# Fitting a minibinder to RsbW

A phenylalanine juts from a helix of RsbW, a serine-protein kinase from Alphaproteobacteria. Its aromatic ring belongs to a site that mixes hydrophobic side chains, acidic residues and a proline-rich loop.

The target sequence, possibly one domain of the protein: MTETAKRGKFALSFRATELEARSGICAVAQELRLQGVSEDTAGDIEIALAEAINNIVEHAYSGIESGNIRVICSFQQSRLDIRVSDKGVPLPAGELPEGAPAVITDDRQDLPEGGFGWFLIRQLTSDIRYDRINGHNRLSMRFDLA

The starting minibinder, 75 residues long: PTFDEIIESFKLLLLYGSKEDLKEFMINVVENATPESIEEMERREKEAKKGGTTIAKLVIIFVAMFAYYYKALNQ

Every structure and outcome here is computed rather than measured, with effects inferred by comparing predicted interfaces. Each candidate makes substitutions in the parent, the best binder so far.

## Lysine 11 to leucine, leucine 15 to lysine

On the binder's first helix, Lys11 grazes the target's Ile47. Leu15 rests against the target's Glu46 and Ile47, while its backbone hydrogen-bonds to Arg22. Would these substitutions be a step backward?

Yes, predicted binding worsens sharply, and no reliable pose emerges. Putting a charge at a hydrophobic contact may be the trouble, though either substitution could contribute.

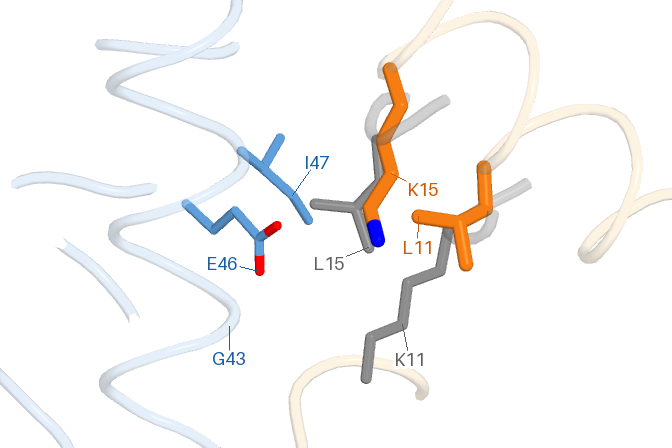
Leucine 15 to lysine and lysine 11 to leucine near the target's Glu46 and Ile47, with old side chains gray, new ones orange and target residues blue. Dashes in these pictures mark polar contacts in a single prediction; the text follows the consensus of the predictions, so the two can differ.

## Leucine 14 to phenylalanine, tyrosine 68 to tryptophan

The binder's Leu14, on helix 1, touches the target's Ile47 and Leu120. Tyr68, on helix 4, meets the target's Pro101, Ile104, Pro112 and Phe116. True or false: enlarging both would cost some binding.

True, much of the predicted binding is lost, and the binder's placement becomes uncertain. One or both rings may be too bulky.

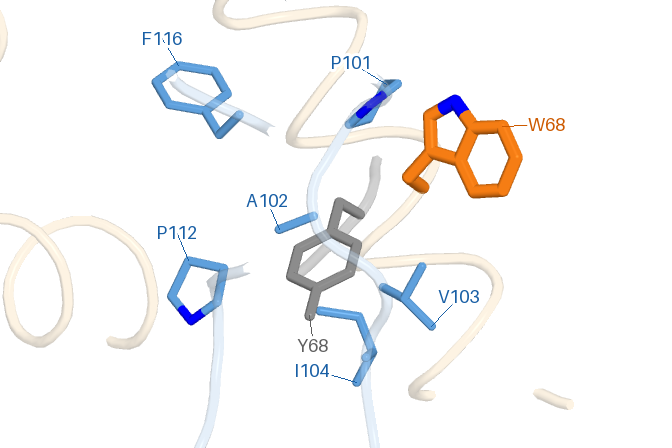
Tyrosine 68 to tryptophan among the target's Pro101, Ile104, Pro112 and Phe116.

## Glutamate 20 to asparagine, isoleucine 61 to asparagine

The binder's Glu20, on helix 2, makes no lasting contact, while Ile61, on helix 4, nestles among the target's Phe119, Leu120, Gln123 and Leu124. Should this be considered a gain-of-binding candidate?

No, it is predicted to lose binding heavily, with no dependable pose. A polar asparagine probably suits that largely greasy patch poorly.

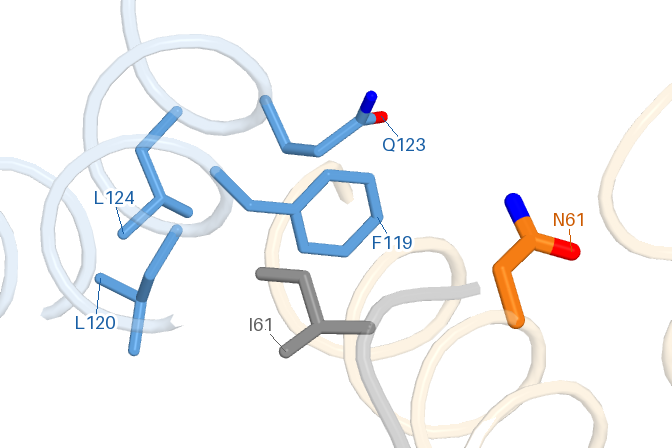
Isoleucine 61 to asparagine, overlaid on the parent's pose, with the target's Phe119, Leu120, Gln123 and Leu124.

## Leucine 22 to glutamine, tyrosine 68 to phenylalanine

The binder's Leu22, on helix 2, has no regular partner, and Tyr68 lies against the target's loop and Phe116. Does this candidate hold on more tightly?

Seemingly yes: predicted binding improves, and it becomes the parent. Phe68 keeps the target's Pro112 and Phe116, while the binder's Thr54 trades packing for hydrogen bonds with the target's Asp40. A ring without a hydroxyl may suit nonpolar neighbors, but neither substitution can be credited alone.

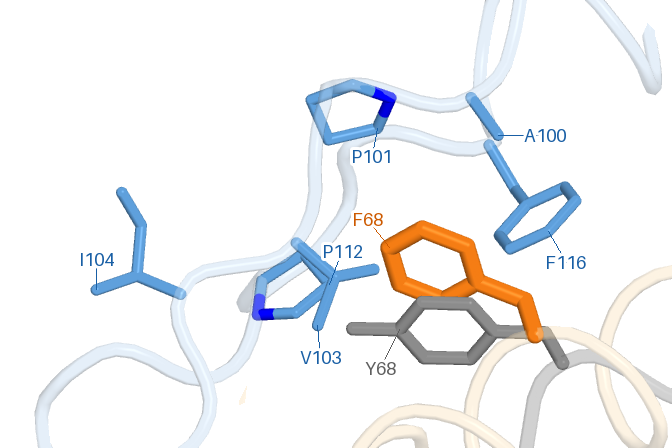
Tyrosine 68 to phenylalanine beside the target's Pro101, Ile104, Pro112 and Phe116.

## Lysine 19 to serine, lysine 71 to tyrosine

In this parent, Lys19 on helix 2 forms a salt bridge with the target's Glu51, and Lys71 on helix 4 has no stable contact. Could you tell me whether replacing them improves affinity?

No, predicted affinity drops steeply. Ser19 hydrogen-bonds to the target's Glu58, but the binder adopts a different pose. The local contacts do not settle why.

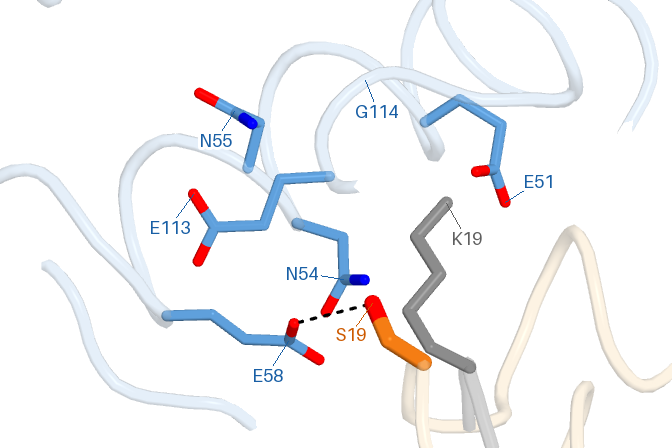
Lysine 19 to serine near the target's Glu51, Asn54 and Glu58.

## Methionine 26 to leucine, methionine 65 to leucine

The binder's Met26, on helix 2, makes no consistent contact, while Met65, on helix 4, touches the target's Phe116. Would two leucines be worth keeping?

No, modelled binding declines greatly. The substitutions are chemically mild, and without a trustworthy pose there are no contacts to explain the loss.

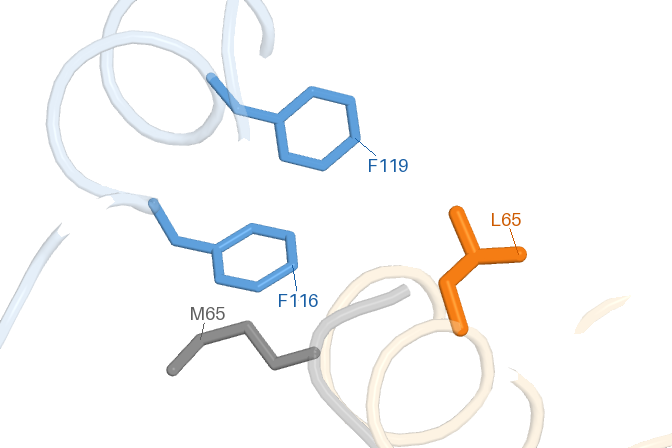
Methionine 65 to leucine, overlaid on the parent's pose, with the target's Phe116 and Phe119.

## Glutamate 31 to glutamine, phenylalanine 68 to tyrosine

The binder's Glu31, on helix 2, has no lasting partner, and Phe68 leans on the target's Pro112 and Phe116. Would this pair be a step backward?

No, in the prediction it is more like standing still, and the parent stays. Tyr68 touches the target's Leu111 instead. Elsewhere, the binder's Leu58 reaches the target's Ile47, and Thr54 loses a hydrogen bond to the target's Asp40. The hydroxyl appears tolerable, which cautions against crediting the earlier gain to its removal.

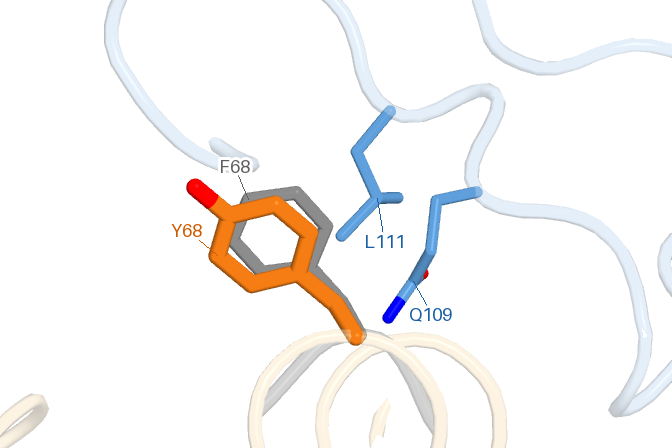
Phenylalanine 68 to tyrosine near the target's Gln109 and Leu111, with the parent overlaid on the new pose.

## Threonine 53 to tyrosine, tyrosine 69 to phenylalanine

Thr53, in a binder loop, brushes the target's Asp40, while Tyr69, on helix 4, makes no regular contact. True or false: these substitutions would cost binding.

True, and the predicted loss is large. In a shifted pose, Tyr53 meets the target's Gln123 and Phe69 grazes its Ala102. The binder's Thr54 and Lys57 lose their polar links to the target's Asp40 and Asp44, suggesting that a bulky ring in the loop may unseat them.

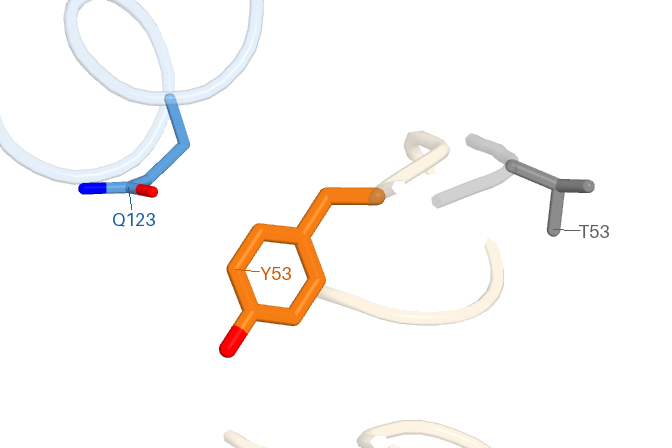
Threonine 53 to tyrosine beside the target's Gln123, with the parent overlaid on the new pose.

## Lysine 11 to glutamine, phenylalanine 68 to arginine

The binder's Lys11 only skims the target's Ile47, whereas Phe68 sits against the target's Pro112 and Phe116. Does this count as a gain-of-binding candidate?

No, it loses much of its computed binding. The binder docks differently, with Gln11 still skimming Ile47 and Arg68 finding no stable partner. A flexible, charged side chain is probably a poor stand-in for the ring.

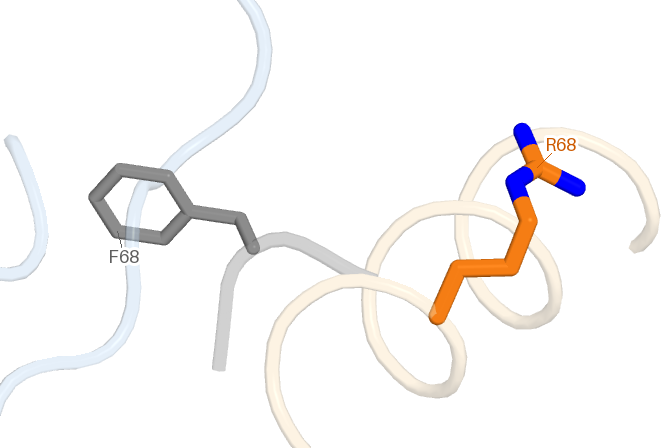
Phenylalanine 68 to arginine, with the parent overlaid on the new pose and no target residue close enough to draw.

## Lysine 57 to serine, phenylalanine 68 to tyrosine

On binder helix 4, Lys57 forms a salt bridge with the target's Asp44 and touches its Leu124. Phe68 meets the target's Pro112 and Phe116. Does this candidate grip more tightly?

Seemingly not; its predicted grip loosens greatly. Neither new residue holds a contact, and the pose shifts. The binder's Phe10 and Leu14 reach the target's Phe116, but Thr54 loses its hydrogen bonds to the target's Asp40. Since Tyr68 was tolerated earlier, losing Lys57 is the likelier cause.

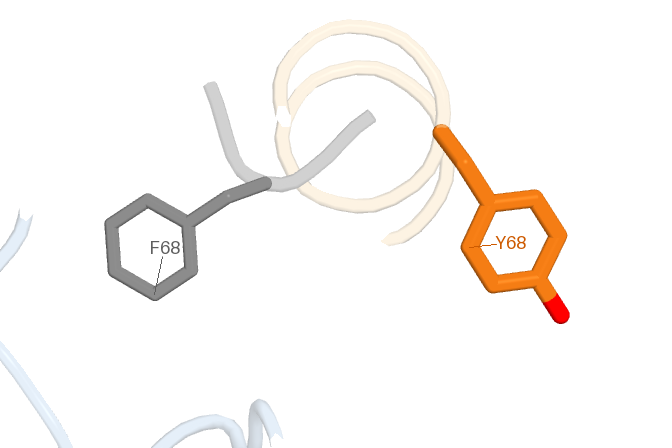
Phenylalanine 68 to tyrosine, with the parent overlaid on the new pose and no target residue within drawing range.

## Lysine 23 to glutamine, lysine 57 to histidine

The binder's Lys23, on helix 2, has no consistent partner, while Lys57 spans the target's Asp44 and Leu124. Can you say whether this pair improves affinity?

No, predicted affinity falls a long way. Gln23 hydrogen-bonds to the backbone of the target's Leu111, but His57 is disengaged. The pose again shifts, adding helix 1 packing while breaking the bonds from the binder's Thr54 to the target's Asp40. Histidine, like serine, probably lacks the reach and charge this position needs.

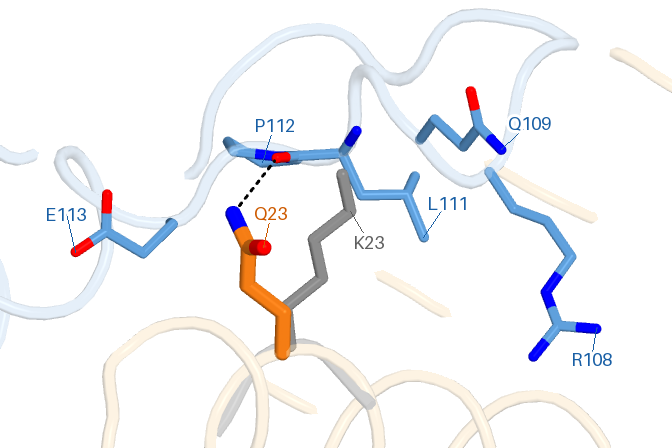
Lysine 23 to glutamine near the target's Gln109, Leu111 and Pro112.

## Lysine 11 to arginine, lysine 19 to serine

The binder's Lys11 lightly touches the target's Ile47, and Lys19 pairs with the target's Glu51. If adopted, would these substitutions be worth keeping?

Yes, predicted binding improves, and this becomes the parent. Arg11 remains peripheral, while Ser19 hydrogen-bonds to the target's Glu58 through both backbone and side chain. The binder's Gln22 now bonds to the target's Glu51, and Thr53 and Leu58 settle against the target's Asp40 and Ile47, respectively.

Serine may make room for Gln22 to take over the lysine's partner. Yet Ser19 also appeared in a heavy loss alongside Tyr71, so any benefit seems to depend on context.

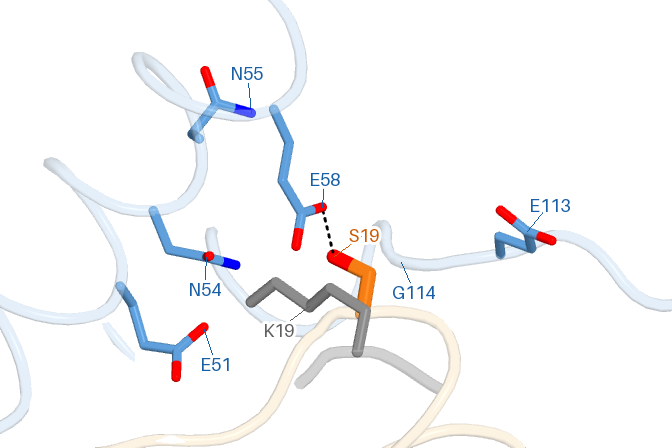
Lysine 19 to serine beside the target's Glu51, Asn54 and Glu58.

## Arginine 11 to methionine, leucine 15 to glutamate

The binder's Arg11 grazes the target's Ile47, and Leu15 lies across the target's Glu46 and Ile47. Would replacing them set the binder back?

Yes, predicted binding worsens drastically, leaving no convincing pose. Glutamate plausibly gives up hydrophobic packing while repelling the target's Glu46, though its effect is not isolated.

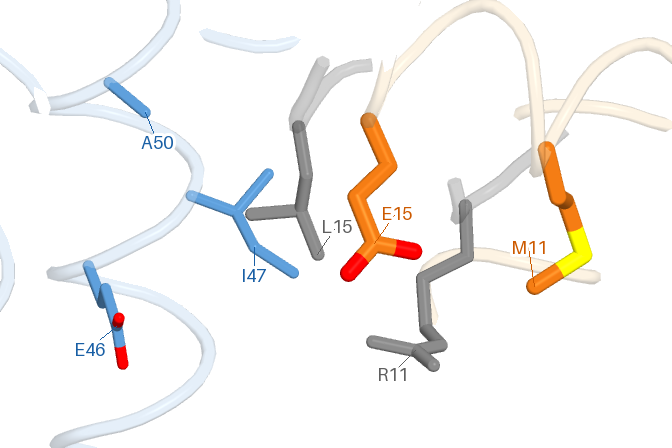
Leucine 15 to glutamate and arginine 11 to methionine near the target's Glu46, Ile47 and Ala50.

## Arginine 11 to alanine, leucine 15 to lysine

Again the binder's Arg11 is at the fringe of the target's Ile47, with Leu15 against the target's Glu46 and Ile47. True or false: this pair would cost binding.

True, the predicted loss is large. Ala11 falls out of contact and the binder's Thr53 leaves the target's Asp40, but Lys15 keeps leucine's partners, so the contacts explain little. Partly burying a charge may be costly even beside an opposite one.

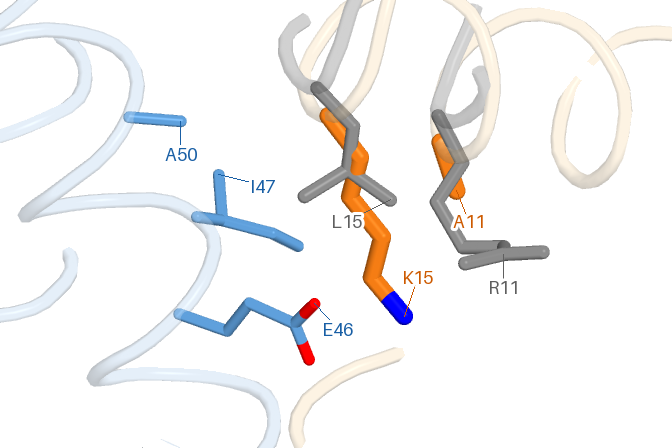
Leucine 15 to lysine and arginine 11 to alanine near the target's Glu46, Ile47 and Ala50.

## Leucine 58 to tyrosine, leucine 73 to tryptophan

On binder helix 4, Leu58 touches the target's Ile47 and Leu73 its Leu111. Should two larger rings be considered a gain for binding?

No, the candidate loses predicted binding. Tyr58 hydrogen-bonds to the target's Asp44 and presses against Asp44, Ile47 and Leu124, but Trp73 has no lasting contact. As the pose shifts, the binder's Tyr16, Ser19 and Gln22 lose interactions. The local gain seems to come at the expense of the wider fit.

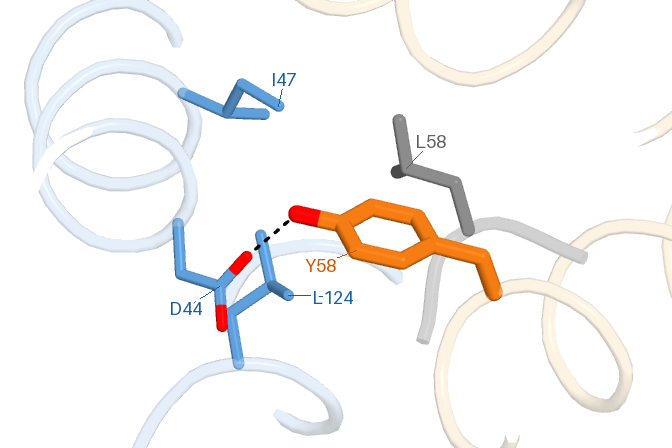
Leucine 58 to tyrosine among the target's Asp44, Ile47 and Leu124.

## Methionine 26 to leucine, methionine 65 to leucine

The binder's Met26 still lacks a regular partner, and Met65 rests on the target's Phe116. Does this candidate hold the target more tightly?

Seemingly yes: predicted binding improves, and both leucines are kept. Each touches the target's Phe116, and Leu65 also reaches its Phe119. The binder's Phe10 and Leu14 join them around Phe116.

The same pair fared very poorly before the binder carried Arg11 and Ser19. Those substitutions may seat it so that branched leucines can close around the ring.

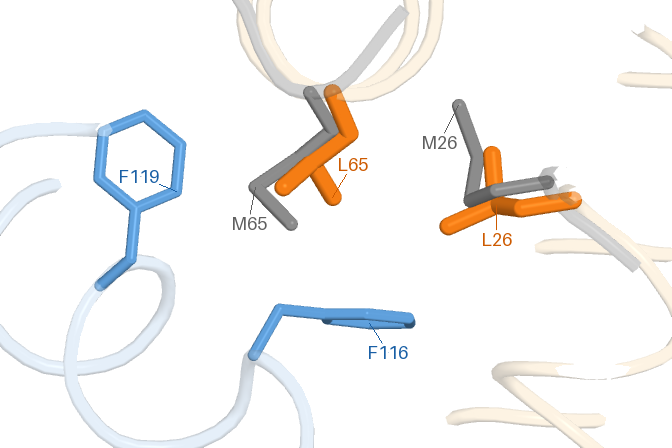
Methionine 65 to leucine and methionine 26 to leucine beside the target's Phe116 and Phe119.

## The resulting binder

That last candidate is the best overall, predicted to bind far better than the start. It carries Arg11, Ser19, Gln22, Leu26, Leu65 and Phe68.

Its sequence: PTFDEIIESFRLLLLYGSSEDQKEFLINVVENATPESIEEMERREKEAKKGGTTIAKLVIIFVALFAFYYKALNQ

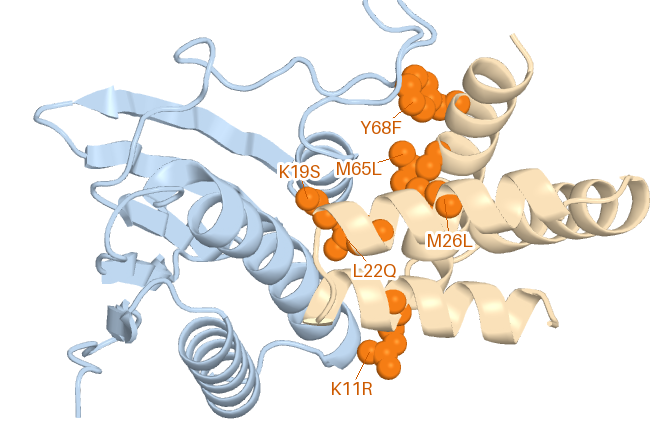
The whole final complex, with the target pale blue, the binder pale orange and side chains that differ from the start as orange spheres.

## What RsbW wants from a binder

The predictions favor a hydrophobic collar around the target's Phe116, made from the binder's Phe10, Leu14, Leu26 and Leu65. Nearby, they favor leucines at binder positions 15 and 58 against the target's Ile47, and isoleucine at 61 against its Phe119, Leu120 and Leu124. Binder position 68 suits phenylalanine against the target's loop prolines, with tyrosine tolerated.

The acidic residues call for well-placed polar partners. The binder's Thr54 and Lys57 engage the target's Asp40 and Asp44, while its Ser19 and Gln22 hydrogen-bond to the target's Glu58 and Glu51.

The predictions disfavor charge at binder positions 15 and 68, a polar residue at 61, a shorter replacement for Lys57, and extra bulk at 14, 53, 58 or 68. These are inferences from paired substitutions, and as the leucines at 26 and 65 show, a pair rejected in one parent can be favored in another.